# Reading a minibinder's interface with an XRE family regulator

The target was the XRE family transcriptional regulator with a cupin sensor from Demequina.

Target sequence: MTAAGGEPDEAAARLGTRLRELRKARRLTLVQLADATGLSHPFLSQVERGLANLSLQSLRRIAVALETSPVELVAAAEPGEGASPRRIEVVRAGSRRPTPEGFARGEAVSLARGARPFTPILVESDAVEPGETFVHAEDEFVYVVAGSPQVEVDGKVHTLPAGDSVYYAGGVAHRWWSERPYRLLVVKQQVR

Starting binder sequence: MSFLAKRDRRIFLKLVEIFRKNPELQTDRPGAIEAIRKADPDATPEDIYLFLGLVKFQLRREQ

The predicted pose of the binder on its target:
Amino acid sequence: MTAAGGEPDEAAARLGTRLRELRKARRLTLVQLADATGLSHPFLSQVERGLANLSLQSLRRIAVALETSPVELVAAAEPGEGASPRRIEVVRAGSRRPTPEGFARGEAVSLARGARPFTPILVESDAVEPGETFVHAEDEFVYVVAGSPQVEVDGKVHTLPAGDSVYYAGGVAHRWWSERPYRLLVVKQQVR
Amino acid sequence: MSFLAKRDRRIFLKLVEIFRKNPELQTDRPGAIEAIRKADPDATPEDIYLFLGLVKFQLRREQ
Repeated sequence: MTAAGGEPDEAAARLGTRLRELRKARRLTLVQLADATGLSHPFLSQVERGLANLSLQSLRRIAVALETSPVELVAAAEPGEGASPRRIEVVRAGSRRPTPEGFARGEAVSLARGARPFTPILVESDAVEPGETFVHAEDEFVYVVAGSPQVEVDGKVHTLPAGDSVYYAGGVAHRWWSERPYRLLVVKQQVR
Repeated sequence: MSFLAKRDRRIFLKLVEIFRKNPELQTDRPGAIEAIRKADPDATPEDIYLFLGLVKFQLRREQ
């Protein structure tokens, strides 16, 4: 019996599967992705099959073309991250482990795994200064669990106490910060 | 990071060790950028930020 579990090639296979899923969700052929990335379609075919390794530059180019981030793609290569989602997934607060969602947004933990219509993310931070403004294709919903962060949306700053929320469509620039600790539940659309 | 090309994986693993031994680099952005630039003198700014994100991702998993 093949010893495929735990081998180095399994991560490449999981990454390749995720890349194919995203490409098809964007309705791109391999030739179109090759044009967008400057990579050959035979190479991309091998990458999707887990048969070729990626430079950082290639990984970045693919991520940009697929409207995702390189770190999110790498996270999908972890065991269990790129698998078909379970119909029911219970996550206990005491058993949560950090996952690499939105590392530029403070301490972010995804509360669901796999390809789903949306991603619930718990953000905890005590960042004092506003970070960089973010813009992406996904709609987002933000609910303030604790604290009173300032949230800038489309250039306008709102102070949102616990219980307040904001929804913004894809393409709207946003960022948040606070001088005091805060906790947000962020629900981010997964663009298919 | 078995899917990374050999050169990039070698640099990545070296950086992970550097950040383990110097944890202040996780909050010292100029110092972190300089460490990455020294490990890969040919890195573009985009490569530097990607290395930084990958290293931080790896270290968070190890906690």

All structures and binding outcomes described here were computed predictions, with no laboratory measurement behind them.

## The N-terminal loop and helix 4

Candidate 1, Phe3Ser/Arg60Ser, was expected to hurt binding relative to the starting design. In the binder's N-terminal loop, Phe3 had rested against target Ala12, Leu15, Val74 and Ala77. Serine kept the backbone hydrogen bond to target Leu54 but reached only Leu15 within that hydrophobic patch. Binder Arg60, in helix 4, had merely grazed the target, so the missing ring was the likelier cause, although the mutations were not separated.

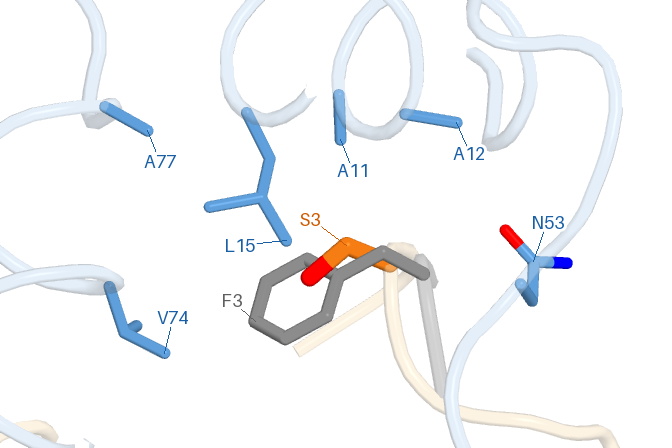
Phe3Ser, with the old side chain in gray, the new one in orange, and target residues including Ala12, Leu15 and Val74 in blue. Dashes in these pictures mark polar contacts in a single prediction; only those that persist from model to model count as bonds in the text.

Candidate 2 introduced Leu4Glu/Gly53Ser and was expected to hurt badly. Binder Leu4 had brushed target Asn53, Leu54 and Leu56, while Gly53 in helix 4 lay just within reach of target Val71. The mutant could not be placed reliably, leaving its contacts unknown. A charge beside nonpolar target Leu56 was one possible problem.

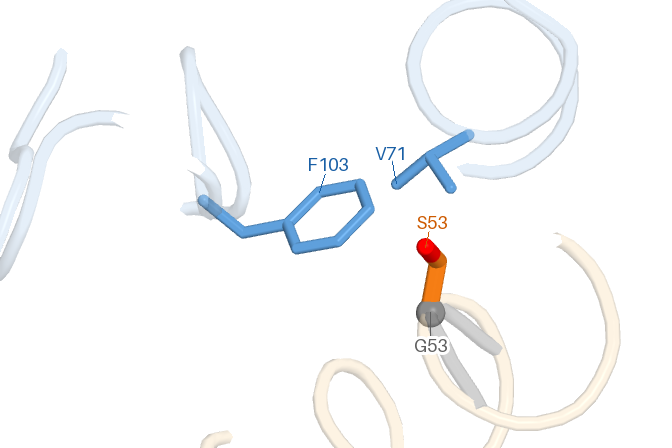
Gly53Ser near target Val71 and Phe103, with the variant overlaid on the earlier pose.

Ala5Val, candidate 3, was expected to help. Alanine in the binder's loop had offered only a backbone hydrogen bond to target Leu54. Valine preserved it and also nestled against target Asn53, Leu54 and Ser55, although binder Phe3 lost touch with target Ala77. Valine's branched side chain adds surface and favors an extended backbone, which probably suited this pairing of main chains. This became the running best.

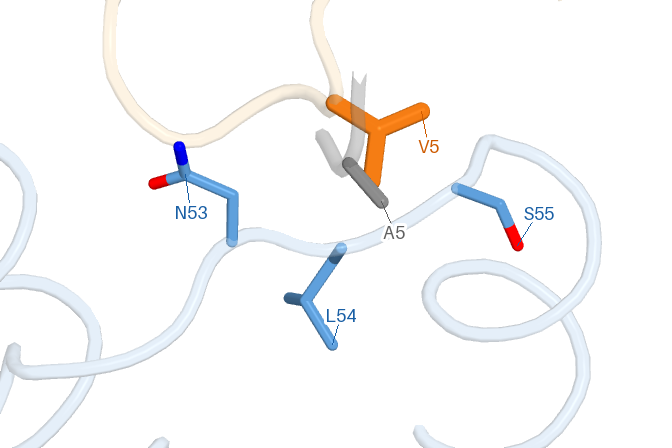
Ala5Val beside target Asn53, Leu54 and Ser55.

Candidate 4, Phe3Asn/Arg61Lys, was expected to hurt greatly. In helix 4, lysine retained arginine's packing and salt bridge with target Glu78. Binder Asn3 gained a hydrogen bond to the backbone of target Ala11 but gave up target Ala12 and Val74. A salt bridge from binder Arg29 to target Glu107 also disappeared. The new polar bond seemed a poor exchange for hydrophobic burial.

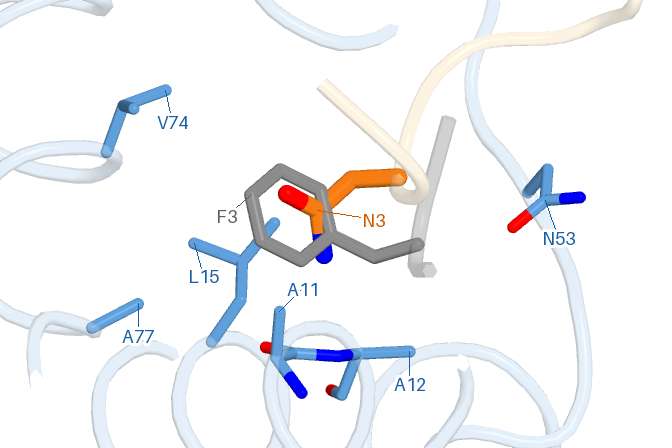
Phe3Asn among target Ala11, Ala12, Leu15 and Val74.

Together, Phe3Trp/Arg9Leu/Leu54Phe in candidate 5 were expected to hurt severely. Binder Phe3 and Leu54, the latter in helix 4, had both leaned on target Val74, while Arg9 in helix 1 skimmed target Asn53. No dependable pose emerged. Larger rings may have crowded the space around Val74, but no single mutation could be blamed.

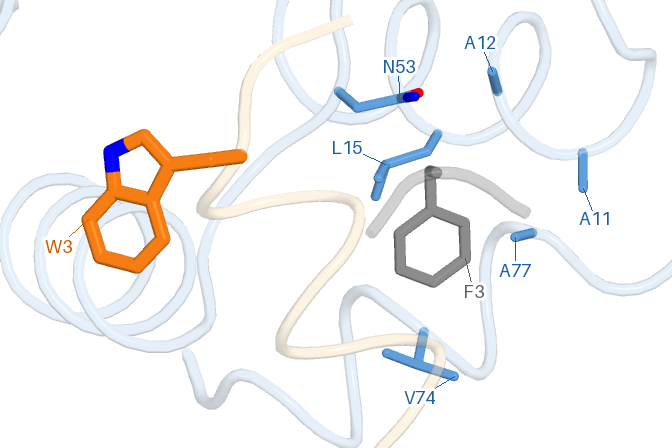
Phe3Trp superimposed on the earlier pose, near target Ala12, Leu15 and Val74.

## The helices facing target Leu56 and Val71

Candidate 6, Asp8Glu, was expected to make little difference. In helix 1, aspartate had touched target Leu56 and hydrogen-bonded to its backbone. The longer glutamate did the same and also reached target Ser55, while binder Asp47 gained contact with Leu56. Either acid apparently served, and the mutation was not kept.

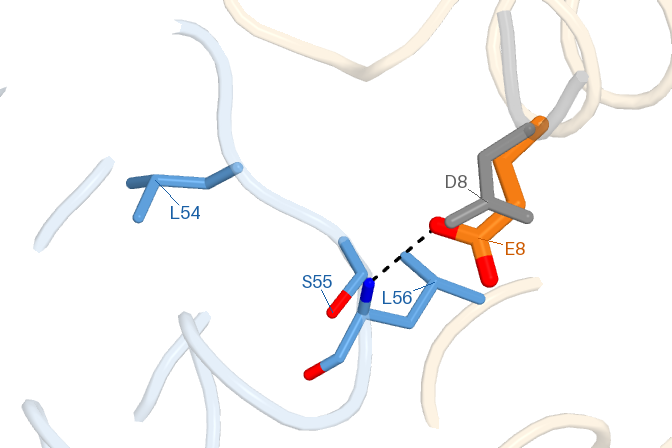
Asp8Glu alongside target Leu54, Ser55 and Leu56.

With Phe57Ser, candidate 7 was expected to hurt binding. From helix 4, the phenyl ring had covered target Val71, Val74, Ala75 and Glu78. Serine made no lasting contact, the binder shifted, and its Arg29 lost the salt bridge to target Glu107. This lone mutation suggested that the largely nonpolar face of the target helix needed a substantial side chain over it.

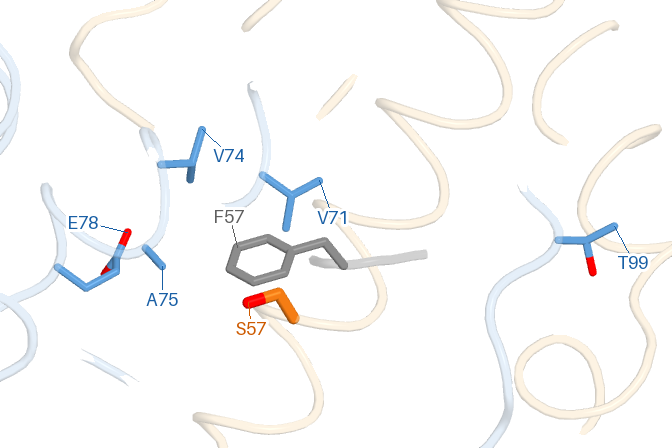
Phe57Ser opposite target Val71, Val74, Ala75 and Glu78.

Candidate 8 carried Leu50Phe, which was expected to hurt. Leucine in helix 4 had fitted against target Leu56 and Pro70. Phenylalanine kept those partners and added target Leu59, and binder Phe3 regained target Ala77. The contacts did not explain the setback, though a rigid ring may have fitted less comfortably.

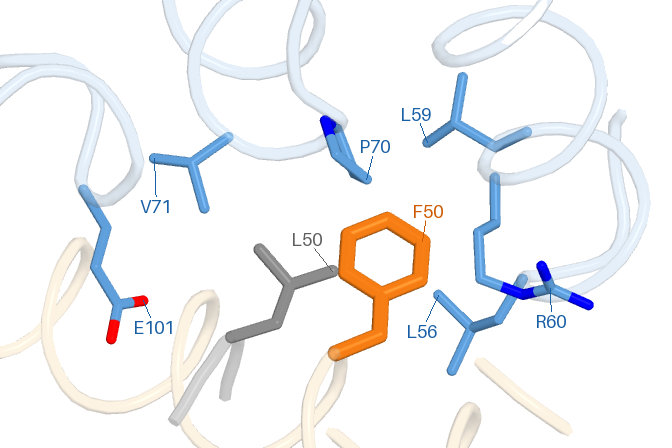
Leu50Phe near target Leu56, Leu59 and Pro70.

Phe3Ile/Leu4Glu/Phe57Trp, candidate 9, was expected to hurt a great deal. It altered the binder's rings flanking target Val74 and placed a charge at Leu4, which in the running best lay against target Leu56. Without a trustworthy pose, the cause stayed uncertain. Leu4Glu had also appeared in candidate 2, making it a suspect.

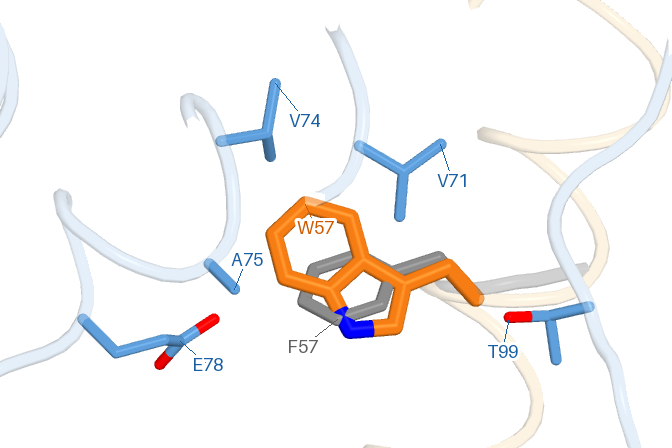
Phe57Trp mapped onto the earlier pose, by target Val71, Val74, Ala75 and Glu78.

Candidate 10, Leu50Lys, was expected to neither help nor hurt. Lysine stayed against target Leu56 but lost target Pro70, and the binder adopted a different pose. Its flexible hydrocarbon stem may have partly replaced leucine in a way the stiff ring could not. The running best kept Leu50.

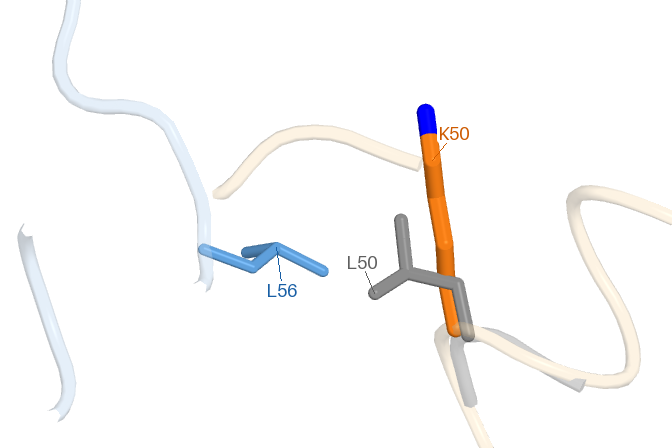
Leu50Lys beside target Leu56, with the old binder overlaid on the new pose.

## Helix 4 and the surrounding surfaces

Candidate 11 paired Tyr49Glu/Gly53Asn in helix 4, and the pair was expected to help. Tyrosine had lain against target Glu101, whereas glutamate found no regular partner. Asparagine, like glycine, only grazed target Val71. Binder Phe3 recovered its contact with target Ala77, perhaps reflecting better seating, but the local contacts offered no clear explanation. Both mutations joined Ala5Val in the running best.

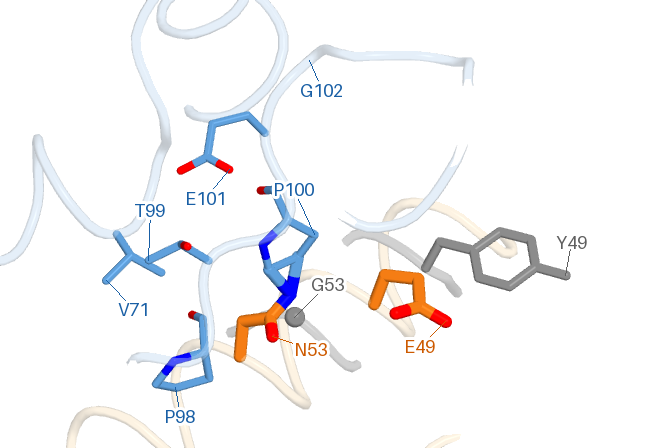
Tyr49Glu/Gly53Asn with target Val71 and the stretch from Pro98 to Gly102.

Leu4Tyr/Leu54Asn in candidate 12 was expected to hurt sharply. These binder leucines had contacted target Leu56 and Val74, respectively, and their replacement left the binding arrangement unresolved. Extra bulk in the loop, a polar amide facing valine, or both could have disturbed the fit.

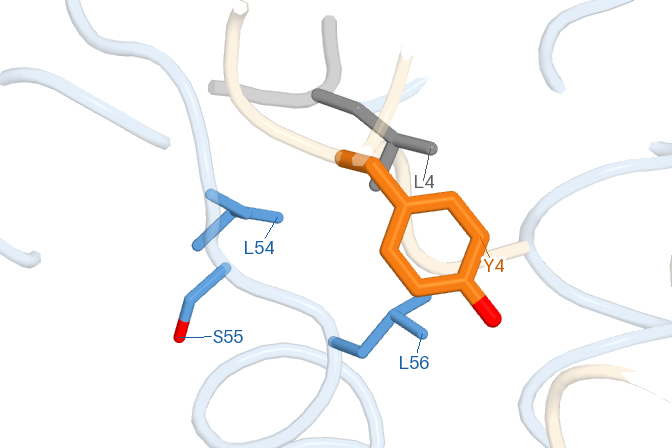
Leu4Tyr placed on the earlier pose, next to target Leu54, Ser55 and Leu56.

For candidate 13, Arg29Val, no appreciable change was expected. Although this helix 3 arginine had bridged to target Glu107 earlier, it had no persistent target contact in the running best, and valine made none either. Arginine stayed.

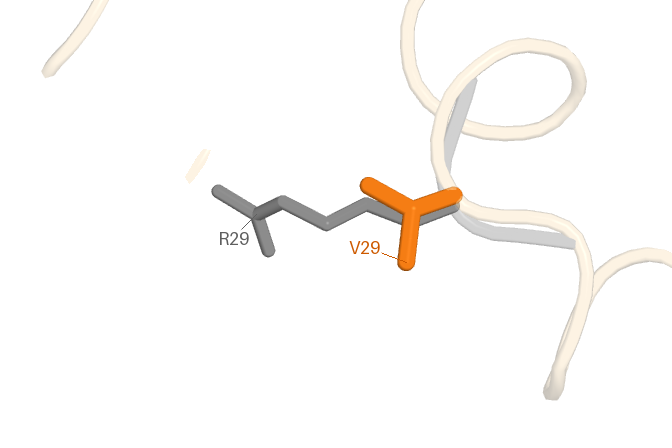
Arg29Val, with the old binder overlaid on the new pose and no target residue near enough to draw.

Candidate 14, Lys56Arg, was expected to be neutral. Neither side chain engaged the target steadily from this helix 4 position, and the positive charge was conserved. The running best stood.

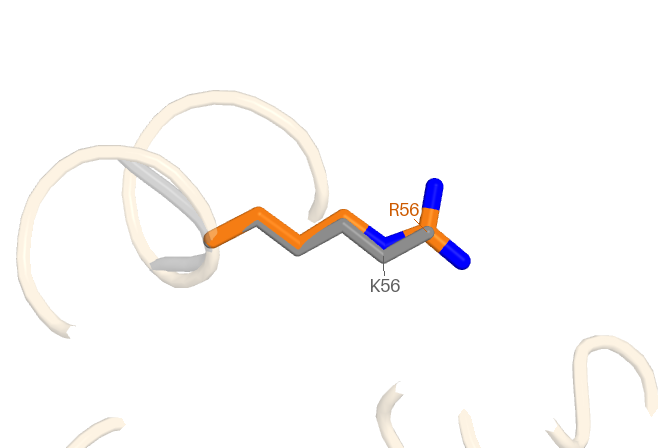
Lys56Arg, with the old binder superimposed on the new pose and no target residue within drawing range.

Candidate 15 combined Asp8Glu/Asp42Glu/Phe51Tyr and was expected to help. Binder Glu8 again added target Ser55 while preserving its interactions with target Leu56. Binder loop position 42 remained without a steady partner, and Tyr51 in helix 4 met target Leu56 as phenylalanine had. Since Asp8Glu alone had been neutral in an earlier design, the gain could have come from the other mutations or from the combination. All were carried forward.

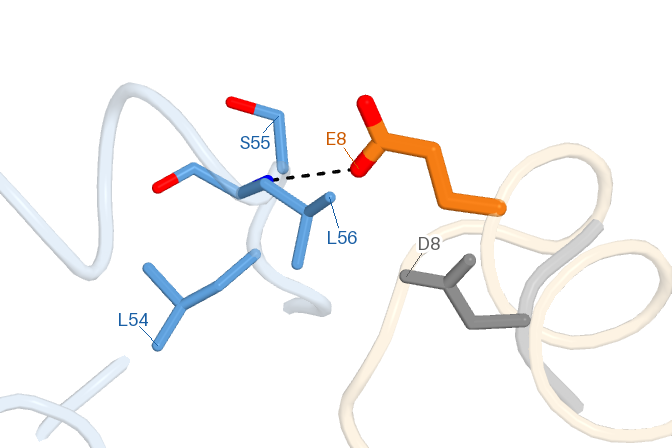
Asp8Glu facing target Leu54, Ser55 and Leu56.

Lys56Val, candidate 16, was expected to leave binding much the same. Valine, like lysine, made no sustained target contact from helix 4. Binder Leu4 slipped off target Leu56 at no evident cost, and the mutation was not retained.

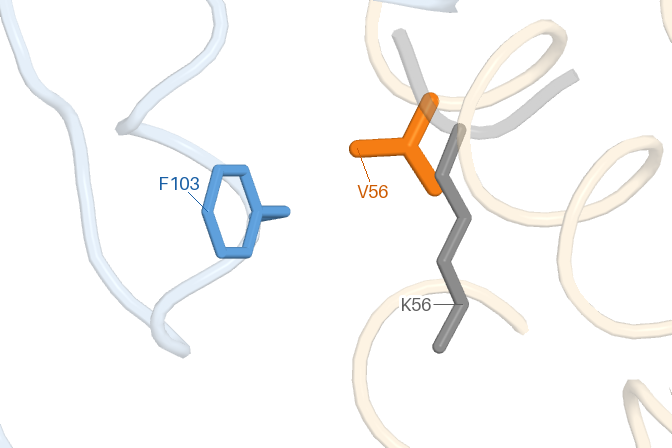
Lys56Val with target Phe103.

## The interface as a whole

Candidate 15 was the overall best. Its accumulated mutations, Ala5Val/Asp8Glu/Asp42Glu/Tyr49Glu/Phe51Tyr/Gly53Asn, were expected to help greatly relative to the start, and its interface was predicted with confidence.

Final binder sequence: MSFLVKRERRIFLKLVEIFRKNPELQTDRPGAIEAIRKADPEATPEDIELYLNLVKFQLRREQ

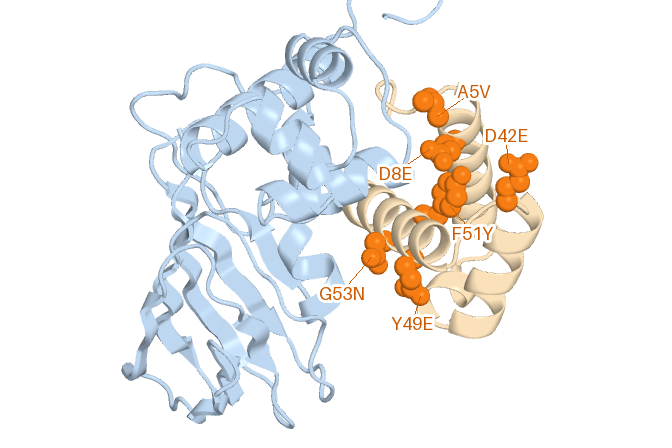
The final complex, with the target in pale blue, the binder in pale orange, and side chains that differ from the start as orange spheres.

The predictions favored a binder loop paired with the backbone of target Leu54, with Phe3 covering the hydrophobic patch around target Leu15 and a branched Val5 adding close packing. Along helix 4, they favored a large nonpolar side chain like Phe57 over target Val71, Val74 and Ala75, supported by binder Leu54. Around target Leu56, the preferred design placed an acid at binder position 8, leucine at 50 and an aromatic ring at 51. Salt bridges joined binder Asp47 to target Arg60, binder Arg60 to target Glu107, and binder Arg61 to target Glu78, though none was tested in isolation. Binder positions 29 and 56 tolerated the replacements tried.

The clearest things to avoid, according to the predictions, were serine at binder position 57 and phenylalanine at 50. Every candidate that replaced binder Phe3, Leu4 or Leu54 also fared worse, always alongside other mutations, so the predictions favored keeping that ring and those leucines.